# Substitutions in a helical minibinder against a phage tail assembly chaperone

The starting design was a 64-residue minibinder that laid two helices against a phage tail assembly chaperone from Pseudomonadaceae. All structures and binding effects described here are computed predictions, not experimental findings.

Target sequence: MRKEDFYTKPNADKGVKMPLMQADGSQSEHWLMVRGIDSDAFRKTKFEGARAMRDLPANASDWDRAEARDESVMNSLVALVADWSFEEPCTPEAVREFLSNAPLIADAVDSVAADRSRFFGIASEPSSSTPKQS

Starting design: DEEEKEELEKKKRLLYSMYDILQLLLYEMENSDDGEAKEKAKKYFEIINPIYKKLYRIIKEEEQ

A model of the two together, with the target as the first chain:
Amino acid sequence: MRKEDFYTKPNADKGVKMPLMQADGSQSEHWLMVRGIDSDAFRKTKFEGARAMRDLPANASDWDRAEARDESVMNSLVALVADWSFEEPCTPEAVREFLSNAPLIADAVDSVAADRSRFFGIASEPSSSTPKQS
Amino acid sequence: DEEEKEELEKKKRLLYSMYDILQLLLYEMENSDDGEAKEKAKKYFEIINPIYKKLYRIIKEEEQ
Repeated sequence: MRKEDFYTKPNADKGVKMPLMQADGSQSEHWLMVRGIDSDAFRKTKFEGARAMRDLPANASDWDRAEARDESVMNSLVALVADWSFEEPCTPEAVREFLSNAPLIADAVDSVAADRSRFFGIASEPSSSTPKQS
Repeated sequence: DEEEKEELEKKKRLLYSMYDILQLLLYEMENSDDGEAKEKAKKYFEIINPIYKKLYRIIKEEEQ
């Protein structure tokens, strides 16, 4: 057992494949690559969002605070999607549109990303038999 | 009327919980290094998914 077996950050940065199920329970061929909450991309957006909330003026309206919070949450969700199987390029704008219109999938992204047990170790390749060369 | 709305919301919460479970099972089928674990995940998925589909249909009919 090596110290790297306790790591979660490398696989969180790489992401894991989350297959997509349709809302009606039917399977699909599509997937997202979902980063973990220990990833640099996620932690940067969480930091930026928390700072944005703290930096709001004392007289910010309730609506302004709600918008800032919602924007921060969405920015963090978007940062969790590293890639996808859809034909469109996986850009932050496209991911934002997708997740905002597919809230069950957004919830699944959040759930997958939050479970650190999925990101332990080095190169947790699914079903991989690819030999590691010495 | 109020009771019907509360029951519908309970069904939706159950549906969302089942969606999460099914999504986790799909994830295990894709990502587990253990063939036995993959087969168990597939078995559980095949048990739960028909129940999810039925609940989904019930909810959609009640929302009409």

The binder's helix 1 spanned the target's strand at V16–P19 and its helical residues L104 and R118. Helix 2 covered the target loop from M21 to G25, and side chains from both helices gathered around M21. Each mutant was built on and compared with the best design so far, called the reference.

## 1. Y27→V

Binder Y27, on helix 1, rested against target V16 and R118. With valine there, predicted binding was greatly improved, and the mutant became the reference. V27 contacted target M18, V112 and R118, while binder Q23 and L24 reached A108 and V112, respectively. The smaller side chain probably let the helix settle closer.

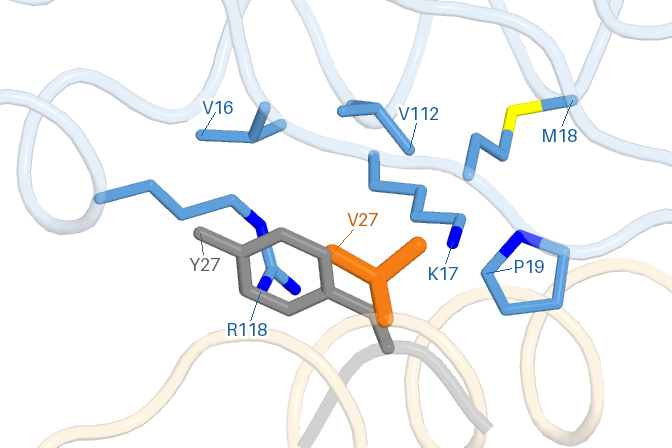
Y27→V, with the old side chain gray, the new one orange and target residues, including V16, M18, V112 and R118, blue. In every panel, a dashed line is a polar contact in that particular model; the description keeps to bonds found in a majority of the models.

## 2. N49→S and Y52→L

On helix 2, N49 and Y52 hydrogen-bonded to the target backbone at G25 and A23, respectively, with the tyrosine also covering M21, D24 and G25. The mutant underperformed in silico. S49 made no lasting contact and L52 touched only D24, suggesting that the shorter pair could not hold the loop.

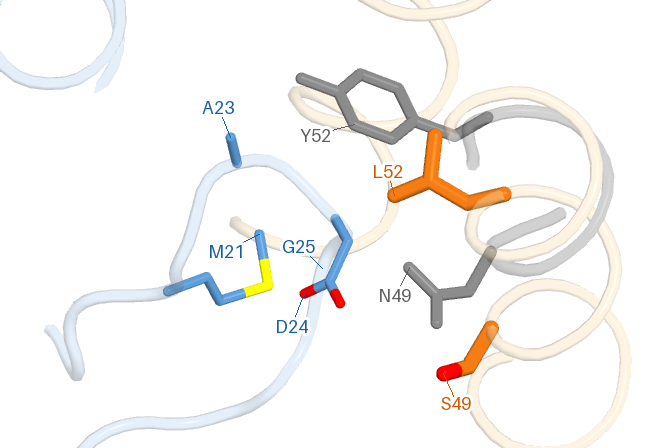
N49→S and Y52→L beside target M21, A23, D24 and G25.

## 3. L26→F

Binder L26 sat against P19 on the target strand. Phenylalanine sharply reduced predicted binding. The ring kept P19 and added target M21 and Q27, but binder Q23 lost M18, and binder D20 approached the like-charged target D107. The extra bulk may have shifted helix 1.

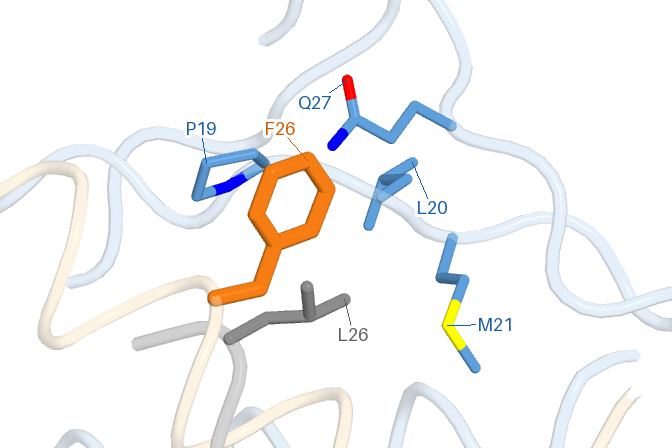
L26→F near target P19, M21 and Q27.

## 4. E28→Q and E30→R

These helix 1 glutamates formed salt bridges, E28 with target R118 and E30 with target K17. Replacing them greatly reduced predicted binding. Q28 only grazed R118, and R30 put a positive charge beside K17. Lost charge complementarity is the likely cause, though the substitutions' shares cannot be separated.

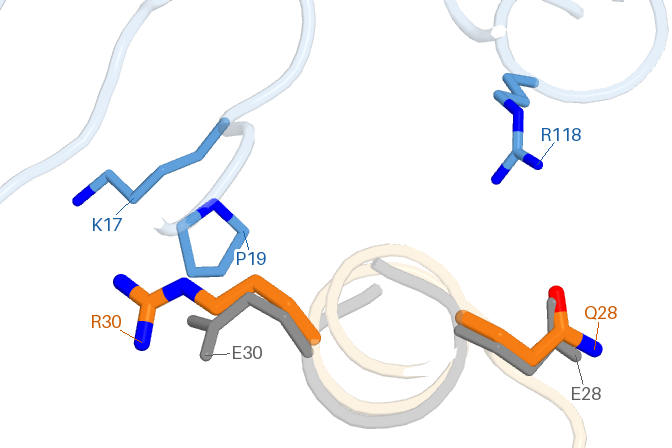
E28→Q and E30→R with target K17, P19 and R118.

## 5. F45→H

From helix 2, F45 leaned on target M21. The histidine mutant underperformed badly in silico and could not be placed reliably on the target. A smaller, polar ring plausibly makes a poor partner for methionine.

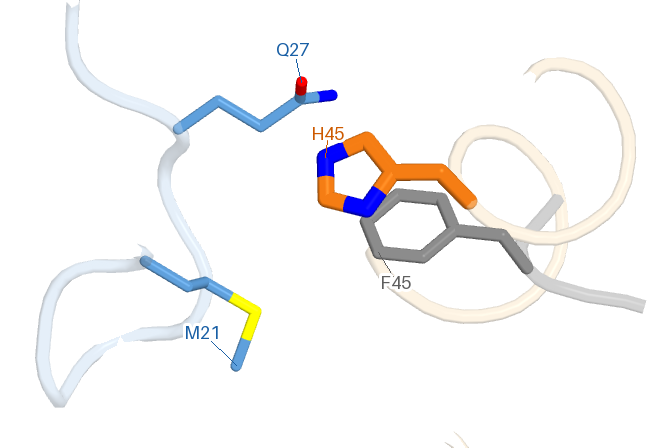
F45→H laid onto the reference pose, near target M21 and Q27.

## 6. Y19→M and N31→F

Binder Y19 touched target L104 and M21 and hydrogen-bonded to the M21 backbone. Farther along helix 1, N31 touched target V16 and bonded to the K17 backbone. Together the substitutions strongly reduced predicted binding, leaving the pose uncertain. Neither new side chain is suited to those hydrogen bonds, which may explain the loss.

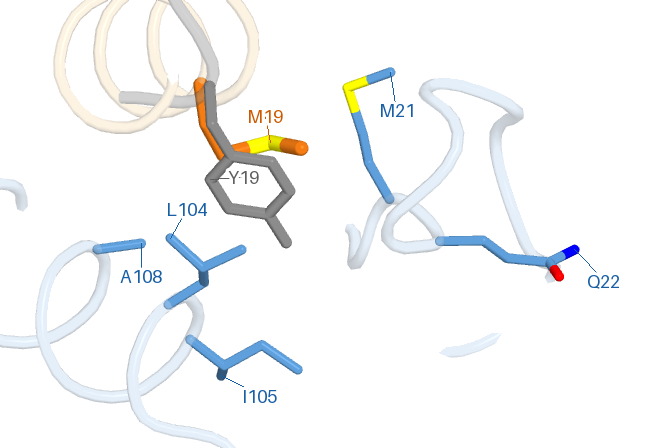
Y19→M near target M21, L104 and A108.

## 7. E30→I

Binder E30 lay along target K17 and P19, pairing with the lysine's charge. Predicted binding was much reduced with isoleucine, and no dependable pose emerged. Taken with mutant 4, this suggests that the position needs its carboxylate.

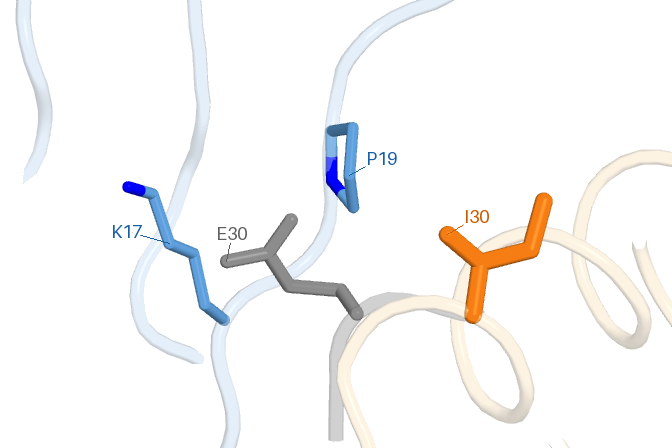
E30→I laid onto the reference pose, beside target K17 and P19.

## 8. D20→N and L22→V

On helix 1, D20 skimmed target L104, D107, A108 and S111, while L22 touched M21. Predicted binding was essentially unchanged, and neither substitution was kept. N20 remained peripheral and V22 still reached M21, so both conservative changes appeared to be accommodated.

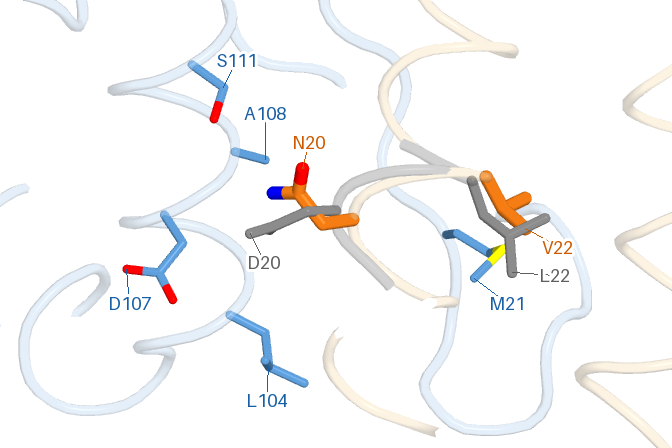
D20→N and L22→V with target M21, D107, A108 and S111.

## 9. L24→H and N49→H

Binder L24 rested on target S111 and V112, and binder N49 bonded to the G25 backbone. This mutant outperformed the reference in silico and replaced it. H24 kept the packing and added hydrogen bonds to S111 and R118, while H49 kept the G25 bond and also lay against that residue. Histidine's ability to both pack and bond may have helped at either site.

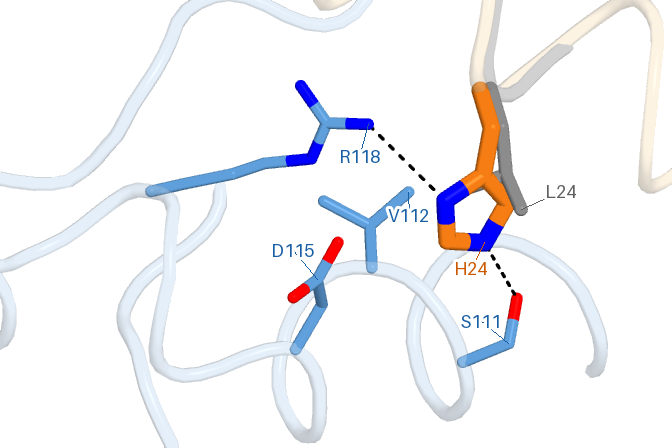
L24→H among target S111, V112, D115 and R118.

## 10. H24→W and K53→V

Binder H24 was bonded to target S111 and R118, whereas K53, on helix 2, merely brushed target D24 and G25. The two substitutions reduced predicted binding. W24 made only glancing contact with D115 and R118, as did V53 with target D24. Losing the histidine's interactions seems the likelier cause.

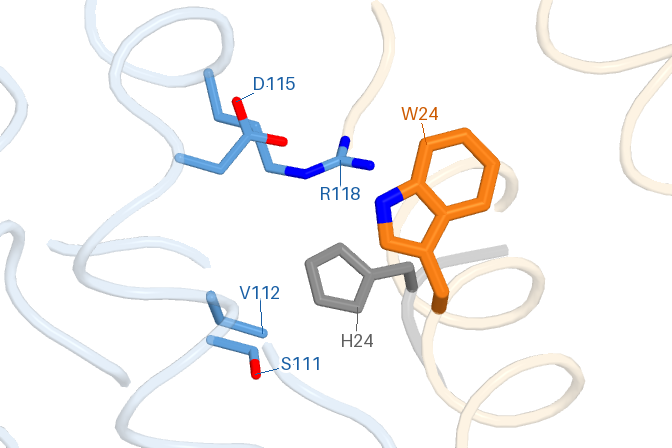
H24→W near target S111, V112, D115 and R118.

## 11. Y19→N and D20→R

Binder Y19 bridged target M21 and L104, and D20 now hydrogen-bonded to target S111. The mutant performed about equally in silico, so the reference stayed. N19 retained only L104, and R20 scarcely met D107 and S111. The contacts do not explain why these losses cost so little.

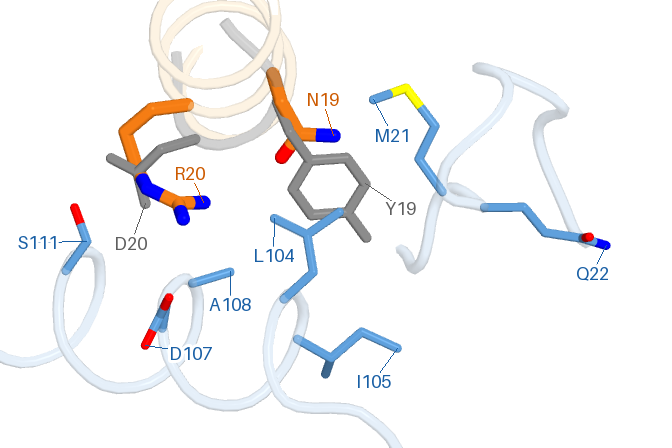
Y19→N and D20→R with target M21, L104, D107 and S111.

## 12. A37→K and I51→K

Neither of these helix 2 residues made persistent contact with the target. Lysines left predicted binding about the same and were not carried forward. They too stayed off the interface, which probably accounts for the result.

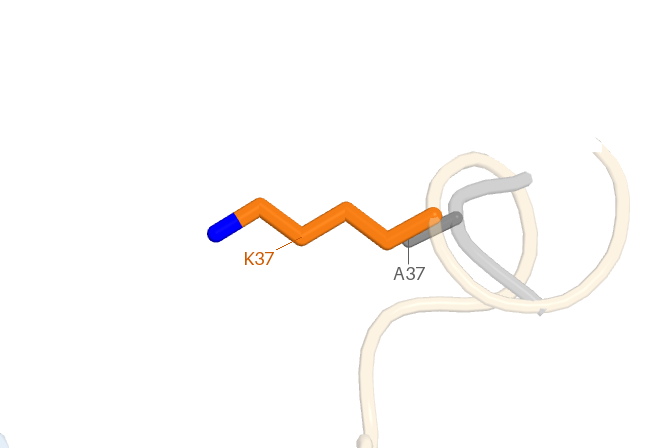
A37→K, with no target residue close enough to draw.

## 13. L26→F

Binder L26 still touched target P19 when this substitution recurred, now alongside binder H24 and H49. Once more, predicted binding was greatly reduced. F26 reached target P19, M21 and Q27, so contacts alone give no explanation, although crowding is plausible.

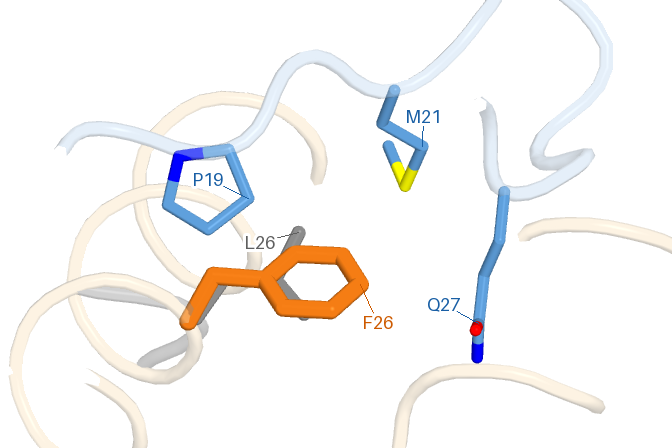
L26→F beside target P19, M21 and Q27.

## 14. L22→Y and Q23→F

In the middle of helix 1, L22 contacted target M21, while Q23 touched A108 and bonded to the P19 backbone. The aromatic pair underperformed by a wide margin in silico. Y22 kept M21, and F23 met target M18, P19, L20 and A108 without the hydrogen bond. The rings may have been too bulky for this stretch.

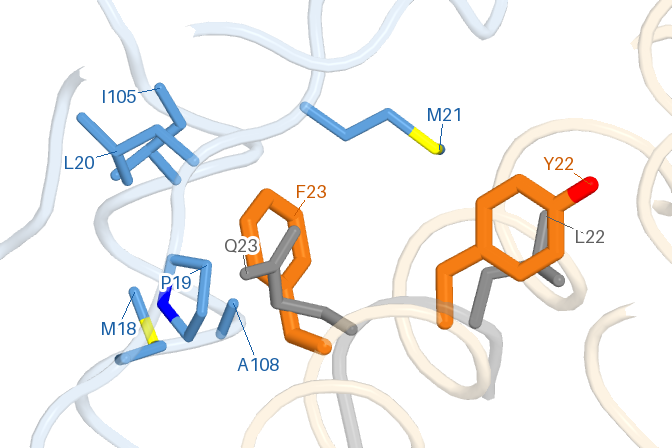
L22→Y and Q23→F among target M18, P19, L20, M21 and A108.

## 15. Q23→T and H49→N

Binder Q23 and H49 bonded to the target backbone at P19 and G25, respectively. Predicted binding was severely reduced, and the model found no convincing pose. Asparagine had served at position 49 earlier, so altering both backbone attachments together may have been the problem.

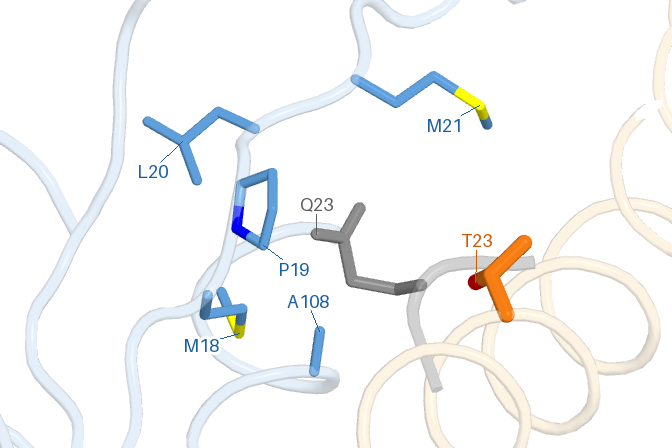
Q23→T laid onto the reference pose, near target M18, P19 and A108.

## 16. Q23→S, H24→K and H49→N

These binder positions supplied hydrogen bonds: Q23 to target P19, H24 to S111 and R118, and H49 to G25. The triple mutant heavily underperformed in silico. Its placement was unresolved, but lost bonds and a lysine near the positive R118 could both have contributed.

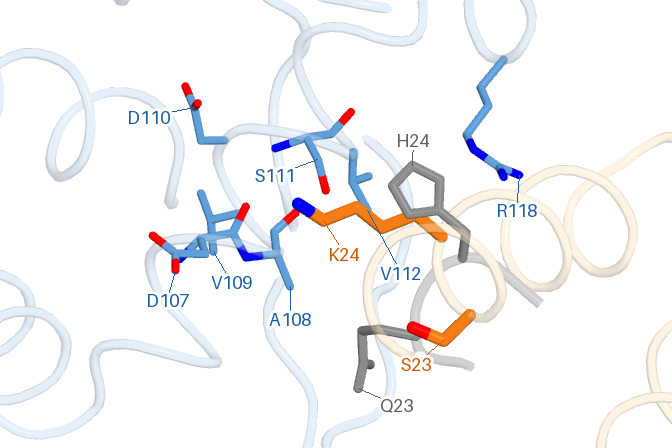
H24→K and Q23→S laid onto the reference pose, near target A108, S111, V112 and R118.

## 17. H24→Y

Binder H24 lay against target V112 while bonding to S111 and R118. Tyrosine reduced predicted binding. Y24 retained contact and a backbone hydrogen bond with R118 but lost S111 and V112, and binder D20 and V27 lost those same respective partners. The larger ring probably fitted the target helix less closely.

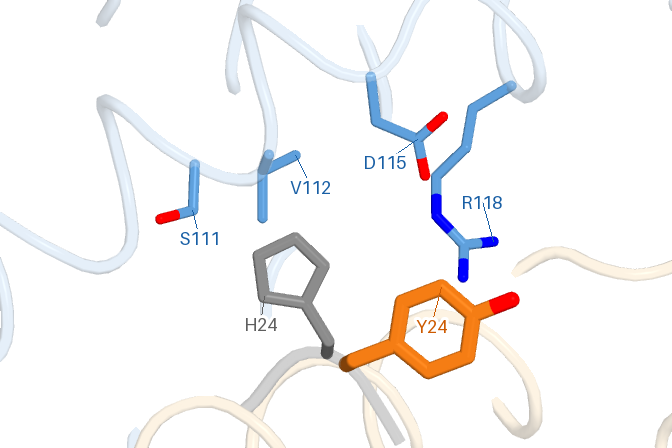
H24→Y with target S111, V112, D115 and R118.

## 18. V27→W and Y56→D

Binder V27 nestled among target M18, V112 and R118, and Y56, on helix 2, covered target A23 and D24. Predicted binding was greatly reduced, with no trustworthy pose. Tryptophan may have overfilled the valine's site, and aspartate may have repelled D24.

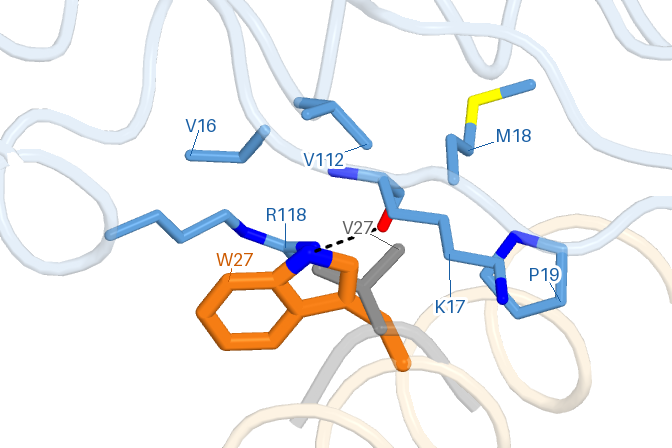
V27→W near target V16, M18, V112 and R118.

## 19. D1→S, K5→E and Q23→T

Binder D1, at the N terminus, and K5, early in helix 1, had no stable target contacts, while Q23 touched target A108 and bonded to P19. Predicted binding was improved, and all three substitutions were kept. T23 gave up the hydrogen bond and fitted against M18 and A108, while binder L26 gained target M21. Compact packing may have helped, but the distant charge changes could also have mattered. The contrast with mutant 15 suggests that threonine's effect depends on context, possibly on binder H49.

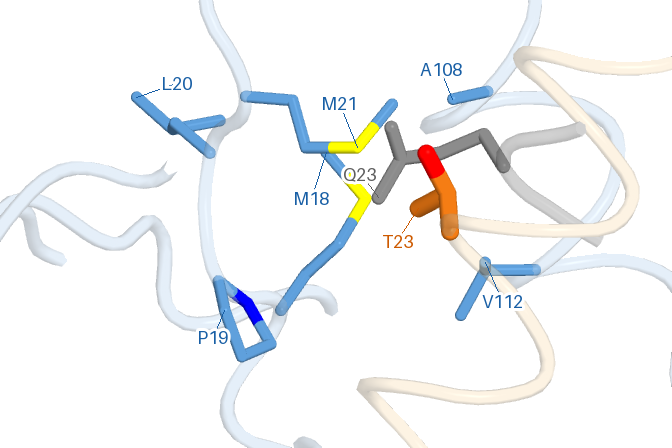
Q23→T among target M18, P19, M21, A108 and V112.

## The final design

Mutant 19 was the best overall and far outperformed the start in silico, with a confidently predicted interface. It carried D1→S, K5→E, Q23→T, L24→H, Y27→V and N49→H.

Final sequence: SEEEEEELEKKKRLLYSMYDILTHLLVEMENSDDGEAKEKAKKYFEIIHPIYKKLYRIIKEEEQ

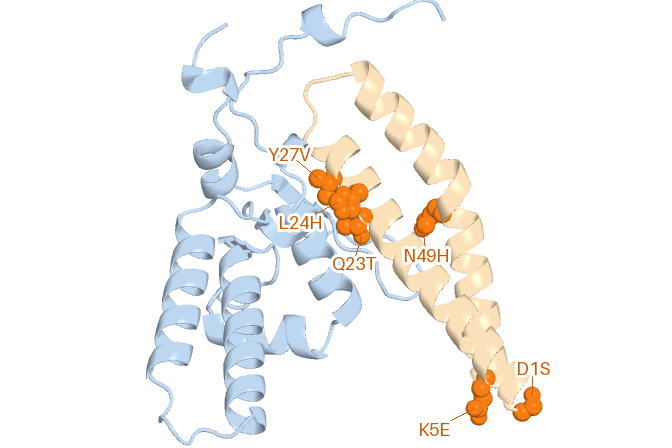
The final complex, with the target pale blue, the binder pale orange and side chains that differ from the start as orange spheres.

## What this target wants from a binder

The predictions favor modest side chains where helix 1 meets the target's strand and helical surface. Valine at binder position 27 has the clearest support, along with leucine at 26. Histidine suits 24, where it can pack and hydrogen-bond to target S111, and 23 accepts glutamine or, in some backgrounds, threonine. Glutamate is favored at 30, and probably at 28, opposite target K17 and R118.

Around the target's M21–G25 loop, the predictions favor phenylalanine at binder position 45. Combined substitutions more tentatively support a hydrogen-bonding histidine at 49 and tyrosines at 52 and 56. Binder positions 19, 20 and 22 tolerated some change. The predictions argue against large aromatics at 23, 24, 26 and 27, like charges facing each other, and removing several hydrogen bonds to the target backbone at once.